# Side chains at the interface of a minibinder and a hexapeptide transferase

The target is a bacterial transferase hexapeptide family protein from Mycobacterium, and the sequence shown may be just one domain of it.

Target sequence: MHYKARVGANCRIHHGVTIGEGRPGQFPTIGDDVFISPMAMVLGADVGNRVAIRPGAVVTKSVPDDVDVAGSPARIVNDRHPGTALTED

The starting design, an 80-residue minibinder: NPAMDFESGYYLATYTSRPLSPKEEKRFAKEMRRNMIRELEEALKNPEEEGDEDDAEIFELLIEKLRKGEVKILVKYHPQ

A model of the two together, with the target as the first chain:
């Protein structure tokens, strides 16, 4: 296998998103109902369910369910609950 | 998983909003490689970057590989 990444159901993957290896041999997984904004990068990280990755964010570490992340490197900027998640589902 | 095993290559997928022709894919991959380098270099220059040397190491590794042409960029389309 040259390329390994898993993307769950009902994800939105926008223009210019990059998903790939971070540290050598670490491949990303993306959960269900994830919104990945334009130009964001997910590098070898496990992203949970119902996560929003904001524009240009560079994700290198695991992201729990039900949060927004932003920045480079990405960090949680909104630990949200049901209202936001419902709009993504 | 040896850290030194680069024989299989280093791969990143970059996504488009619609299917592209093979010629469009080559052009897009070139543009994205340049953009990835720019974005990662900006992240390294962030004055608030501190304490987490793992992130800086990942950024530096990827920038070096992108500049040397050691990253295979796969162009993908993810239907909504």
């Amino acid at each position: 296998m040259h390329y390994k990444a898993r993307v769950g159901a009902n994800c939105r993957i926008h223009h210019g998103v990059t998903i790939g290896e971070g540290r050598p041999g670490q491949f990303p997984t993306i959960g269900d109902d994830v919104f990945i904004s334009p130009m964001a990068m997910v590098l070898g990280a496990d992203v949970g369910n119902r996560v929003a990755i904001r524009p240009g964010a560079v994700v290198t570490k695991s992201v729990p369910d039900d949060v927004d992340v932003a920045g480079s490197p990405a960090r949680i900027v909104n630990d949200r609950h049901p209202g936001t998640a419902l709009t993504e589902d | 998983n040896p850290a030194m095993d680069f024989e299989s290559g280093y791969y990143l997928a970059t996504y488009t909003s619609r299917p592209l022709s093979p010629k469009e894919e080559k052009r897009f991959a070139k543009e994205m490689r340049r953009n990835m380098i720019r974005e990662l270099e900006e992240a390294l220059k962030n004055p608030e970057e501190e304490g987490d040397e793992d992130d800086a190491e990942i950024f530096e590794l990827l920038i070096e590989k992108l500049r040397k042409g050691e990253v295979k960029i796969l162009v993908k389309y993810h239907p909504q």

The site on the target includes a strand running from G16 to G20, a nonpolar surface formed by M39, M41, L43, V58 and P73, and the positively charged R23, K61 and R75. The binder pairs its first strand with the target's strand and lays two helices across the neighboring surface.

All structures and binding effects here are computed, not measured, and may be mistaken. Each candidate is compared with the parent, meaning the best design so far, and its mutations are carried forward only if it becomes the new parent.

## The helices and the paired strand

Q: F59, in the binder's second helix, rests on target V58, T60 and P73. Is predicted binding increased, decreased or unchanged by F59I?

A: Essentially unchanged, so the parent stays. Isoleucine only grazes target P73, which suggests that the ring's broader contact is not essential.

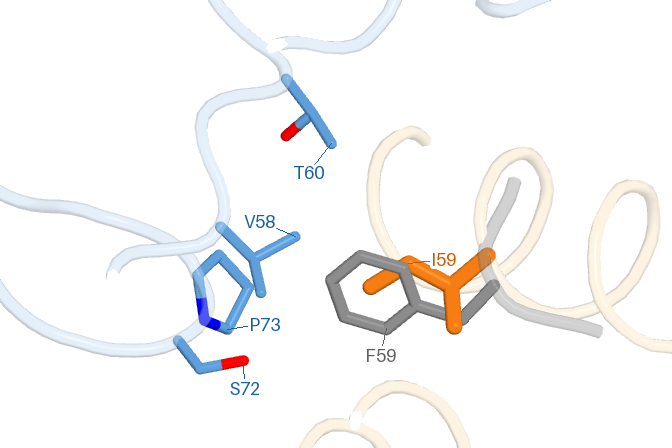
F59I beside target V58, T60, S72 and P73, with the old side chain gray, the new one orange and target residues blue. Dashes in these pictures mark polar contacts in a single prediction; the text follows the consensus of the predictions, so the two can differ.

Q: Binder Y15, in the first strand, lies against target I13, V17 and I19, while L40, in the first helix, meets target M41. Where does Y15F+L40D stand relative to the parent?

A: Far behind in predicted binding. F15 still reaches target I13 and I19, but D40 has no stable partner, and the first helix loses contact with target H15, G16 and M39. A charge facing nonpolar surface is a plausible cause, though this pair does not separate the mutations.

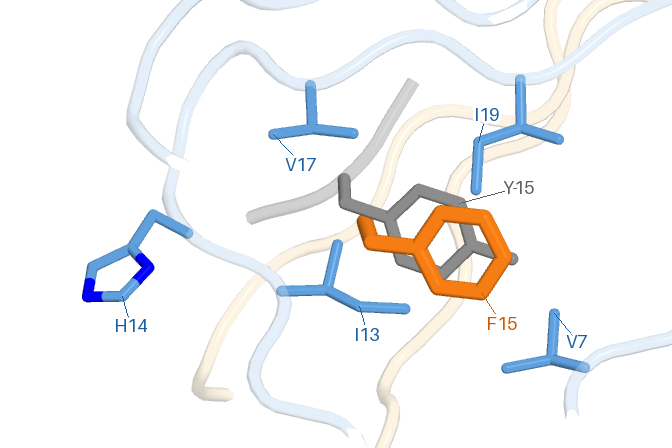
Y15F among target V7, I13, H14, V17 and I19.

Q: L12, in the binder's first strand, covers target T18 and G20. Does the L12Q variant bind more tightly than the parent?

A: No; modelled binding is much weaker. The binder shifts, glutamine sits at target G16, and the backbone hydrogen bond from binder A13 to target I19 disappears. Leucine's nonpolar bulk probably helps keep the strands aligned.

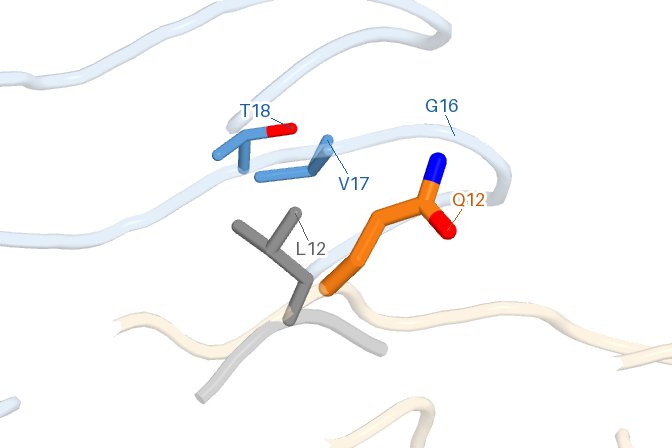
L12Q near target G16, V17 and T18, with the old binder overlaid on the new pose.

Q: The binder's terminal N1 has no lasting target contact, while F28, in the first helix, leans on target H15. How would binding shift with N1R+F28L?

A: It is predicted to weaken greatly. Neither new residue holds on to the target, the pose moves, and binder M32 leaves target G16 and M39. Losing the aromatic ring seems the likelier cause, although an effect of N1R cannot be excluded.

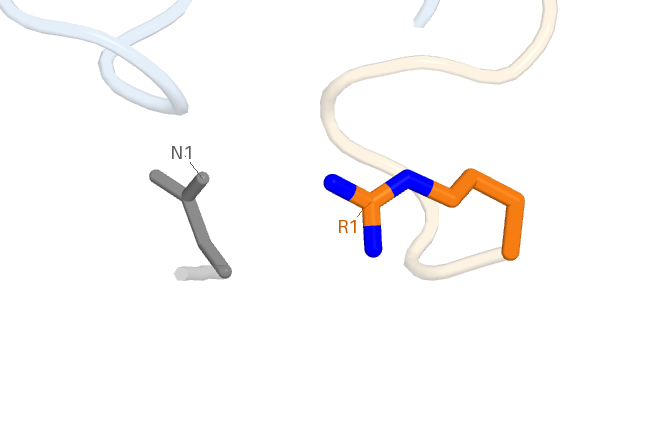
N1R, with the old binder overlaid on the new pose and no target residue near enough to draw.

Q: Binder Y15 contacts target I13, V17 and I19, whereas P47, in the first helix, has no regular partner. Is Y15L+P47A better, worse or the same for binding?

A: Better, as computed, and it becomes the parent. L15 keeps target I13 and I19 and the backbone pairing, while A47 brushes target P73. Nearby, binder N46 gains a hydrogen bond to the backbone of target S72, and binder E50 a salt bridge to target R75. Removing proline may let the helix settle closer, but neither mutation can be credited alone.

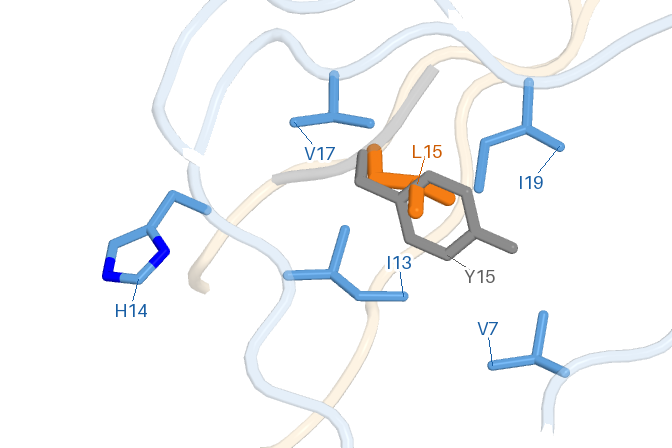
Y15L among target V7, I13, H14, V17 and I19.

## The acidic helix and the start of the strand

Q: In the binder's second helix, D54 forms a salt bridge with target R23, and F59 covers target V58, T60 and P73. Does D54V+F59Y leave binding increased, decreased or unchanged?

A: Sharply decreased, in the prediction. Y59 keeps the ring contacts and adds a hydrogen bond to target T60, but V54 hardly reaches target R23. The missing charge pair is the likely cost.

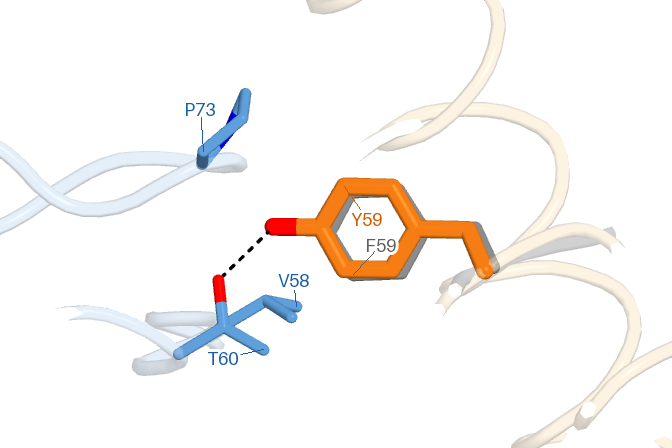
F59Y against target V58, T60 and P73.

Q: Binder D55, also in the second helix, hydrogen-bonds to target T60 and pairs with target K61; binder loop residue H78 touches target I13. Where does D55W+H78M stand against the parent?

A: Well behind in modelled binding. Tryptophan spreads over target G22, R23, L43 and T60, M78 makes no lasting contact, and binder E57 loses its salt bridge to target R23. Added bulk apparently fails to replace the polar interactions, though H78M may share the blame.

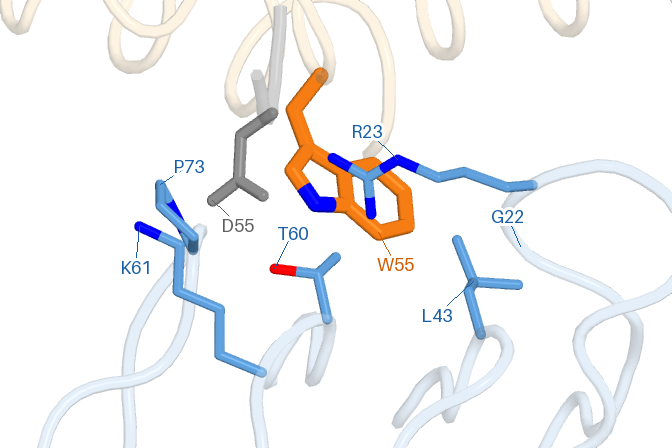
D55W with target G22, R23, L43, T60, K61 and P73.

Q: Y11, in the binder's first strand, only skims target G20 and E21 in this parent. Does Y11G make binding tighter?

A: No, predicted binding is essentially unchanged. Glycine hydrogen-bonds to target E21 through its backbone. The ring seems to contribute little, or the new bonding offsets its loss.

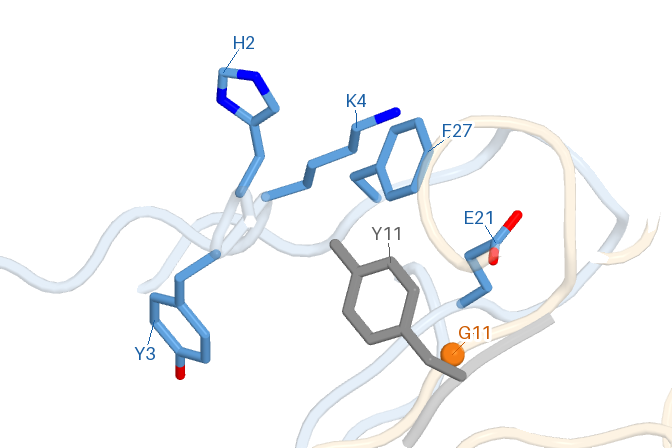
Y11G near target H2, Y3, K4, E21 and F27.

Q: Binder F59 sits on target V58, T60 and P73. How would binding shift with F59Y alone?

A: It is not expected to shift. Tyrosine again retains those contacts and hydrogen-bonds to target T60, perhaps merely trading away a bond to water. Since F59Y is neutral alone, the large loss with D54V+F59Y points to D54V.

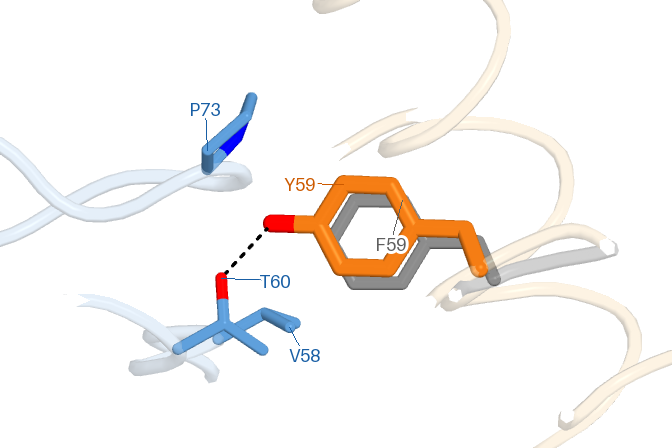
F59Y beside target V58, T60 and P73.

## Along the strand edge

Q: Binder Y11 lightly touches target G20 and E21. A13, on the same strand, meets target Y3 and pairs its backbone with target I19. Is Y11G+A13V better, worse or the same as the parent?

A: About the same in computed binding. V13 preserves both of alanine's interactions, and the G11 backbone bonds to target E21. Valine generally suits strands, and there appears to be room for it here.

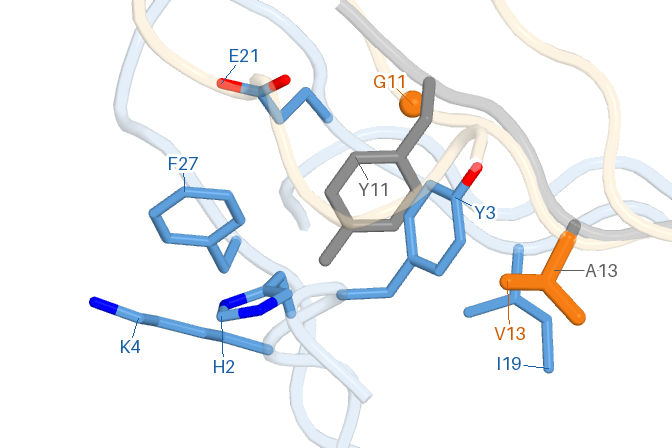
Y11G+A13V with target H2, Y3, K4, I19, E21 and F27.

Q: Binder A13 touches target Y3 and shares a backbone hydrogen bond with target I19. Is binding increased, decreased or unchanged by A13P?

A: Greatly decreased, by prediction. The binder moves, proline lands on target I13 and V17, and backbone bonds to target I19 and G16 are lost. Proline has no amide hydrogen to donate and distorts strands, which probably explains why it is so costly where valine is tolerated.

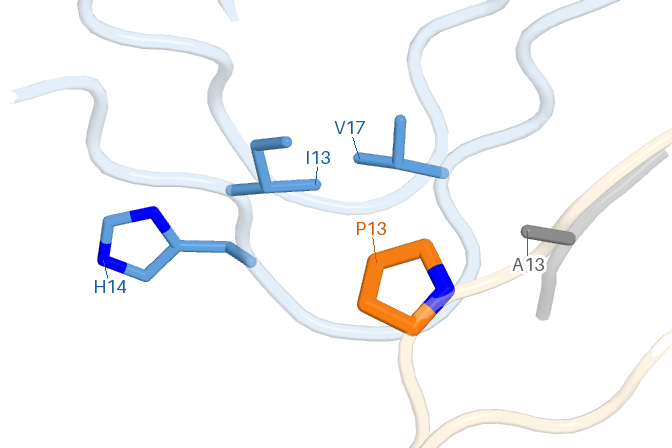
A13P near target I13, H14 and V17, with the old binder overlaid on the new pose.

Q: Binder Y11 grazes target G20 and E21, and E50, in the first helix, forms a salt bridge with target R75. Where does Y11N+E50W stand relative to the parent?

A: Level with it in predicted binding. N11 bonds through its backbone to target E21, while tryptophan lies against target P73 and R75. That new surface contact may compensate for the salt bridge.

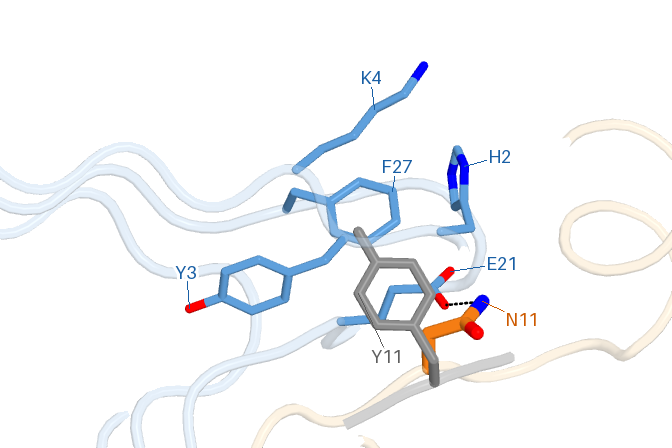
Y11N near target H2, Y3, K4, E21 and F27.

Q: Binder L15 contacts target I13 and I19, with its backbone paired to target G16 and V17. Does the L15F variant bind more tightly than the parent?

A: Yes, it is predicted to bind more tightly, and it becomes the parent. Phenylalanine keeps those interactions and adds side-chain contact with target V17. Binder T14 also regains a hydrogen bond to that valine's backbone, and binder L74 returns to target Y3. The ring probably fills this nonpolar patch more fully than leucine, which also strengthens the suspicion against L40D in Y15F+L40D.

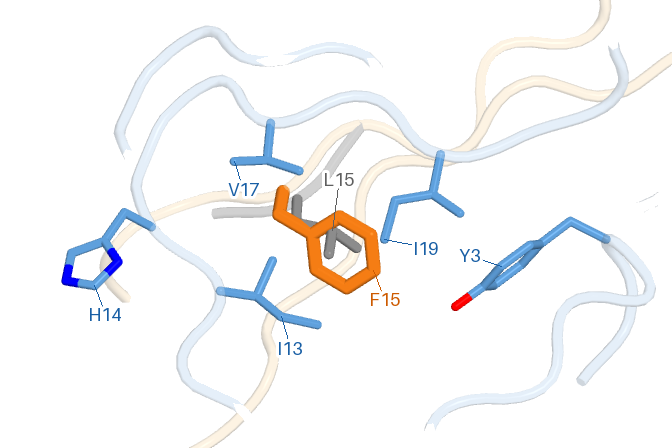
L15F among target Y3, I13, H14, V17 and I19.

## The binder's loops and helix faces

Q: Binder loop residue Y10 rests on target E21 and hydrogen-bonds to the backbone of target E21 and G22. How would binding shift with Y10V?

A: Probably very little, according to the prediction. Valine gives up the hydrogen bonds and scarcely reaches target E21. Water may satisfy those backbone groups about as well as tyrosine does.

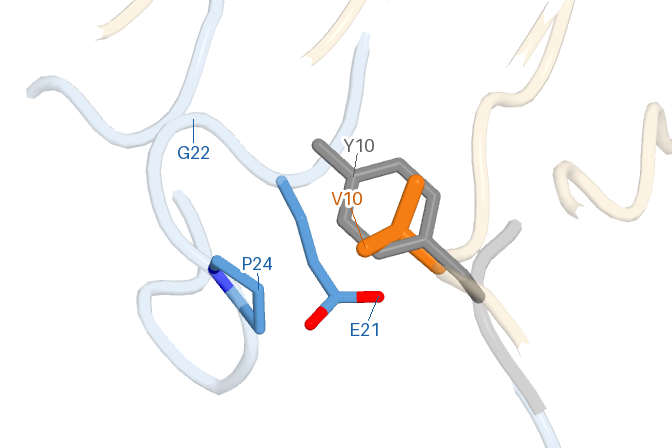
Y10V beside target E21, G22 and P24.

Q: F6, in the binder's opening loop, has no persistent contact with the target. Is F6P better, worse or the same for binding?

A: The same, as modelled. P6 does not engage the target either. Proline is presumably tolerated because there is no pairing with the target to disturb here.

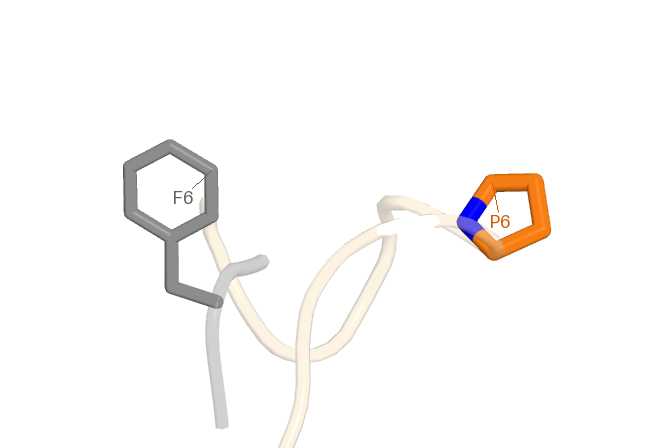
F6P, with the old binder overlaid on the new pose and no target residue within drawing range.

Q: Binder loop residue S17 touches target H15, while binder D55 bonds to target T60, pairs with target K61 and rests on target P73. Is binding increased, decreased or unchanged by S17E+D55K?

A: Predicted binding is heavily decreased. E17 still touches target H15, but K55 loses both polar interactions and puts a positive charge beside target K61. Repulsion is a likely contributor, though S17E is not tested alone. Both candidates that replace D55 fare badly, consistent with a need for its carboxylate.

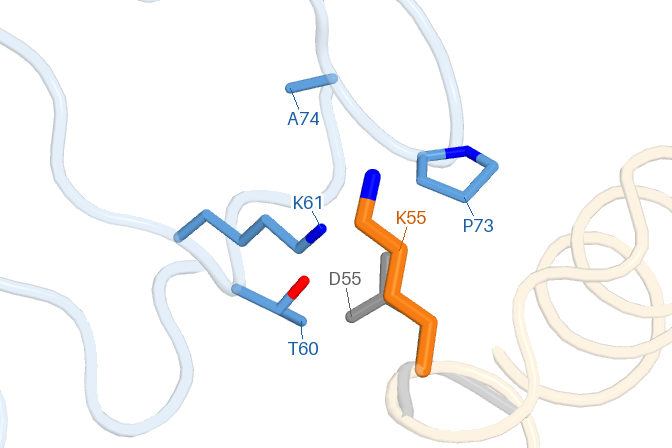
D55K with target T60, K61, P73 and A74.

Q: A43, in the binder's first helix, sits against target S72. Where does A43I stand relative to the parent?

A: A long way behind in computed binding. Isoleucine meets target V58 instead, while binder F28 loses target H15 and binder M32 loses target M39. The larger, branched side chain may wedge the helix away from the surface.

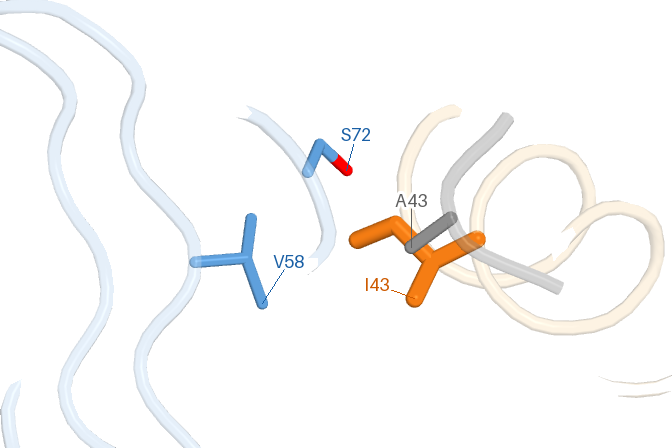
A43I near target V58 and S72.

Q: In the binder's opening loop, G9 just reaches target E21, and Y10 hydrogen-bonds to the backbone of target E21 and G22. Does G9Y+Y10V bind more tightly than the parent?

A: No, expected binding is about the same. Y9 only brushes target E21, and V10 rests on it without the hydrogen bonds. Side-chain identity again seems to matter little in this loop.

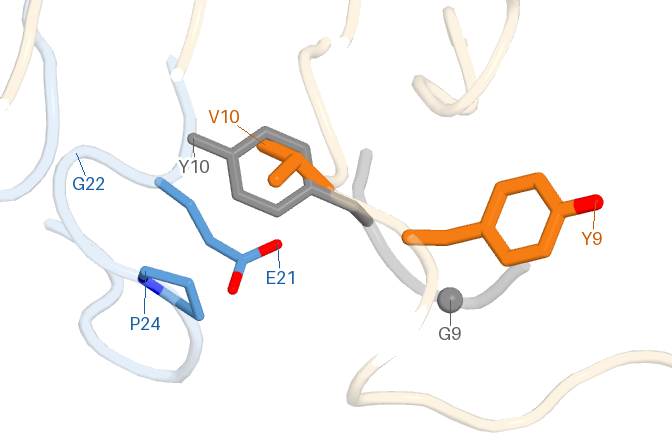
G9Y+Y10V beside target E21, G22 and P24.

## The whole interface

The best design overall is the L15F candidate, which differs from the start by Y15F+P47A. Its predicted binding is far better than that of the starting design, and its interface is modelled with confidence.

Final sequence: NPAMDFESGYYLATFTSRPLSPKEEKRFAKEMRRNMIRELEEALKNAEEEGDEDDAEIFELLIEKLRKGEVKILVKYHPQ

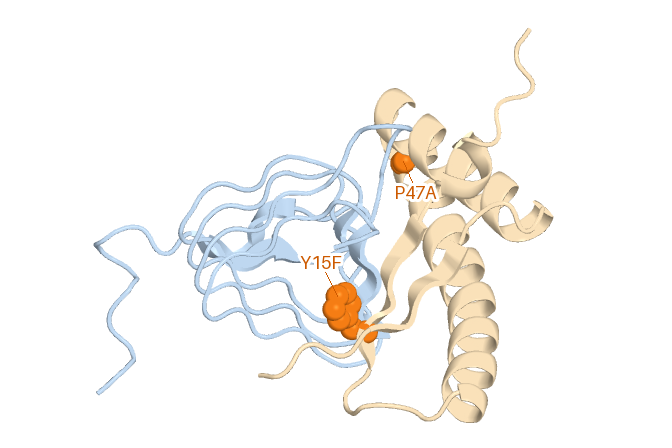
The final complex, with the target pale blue, the binder pale orange and the side chains changed by Y15F+P47A as orange spheres.

The predictions favor a binder strand that pairs with the backbone of target G16, V17 and I19. On that strand they prefer leucine to glutamine at position 12, accept alanine or valine at 13, and prefer phenylalanine to leucine at 15, facing target I13, V17 and I19.

In the binder's first helix, they favor a small residue at 43. Evidence from paired mutations also supports an aromatic ring at 28, a nonpolar side chain at 40 against target M41, and possibly alanine over proline at 47. In the second helix, they favor acidic residues at 54 and 55, opposite target R23 and K61. Binder positions 6, 9, 10, 11, 50 and 59 tolerate the replacements tried, without gain.

The changes to avoid in the binder, on these predictions, are proline within the paired strand, polar or charged side chains at 12 and 40, extra bulk at 43, and loss or reversal of the negative charges at 54 and 55.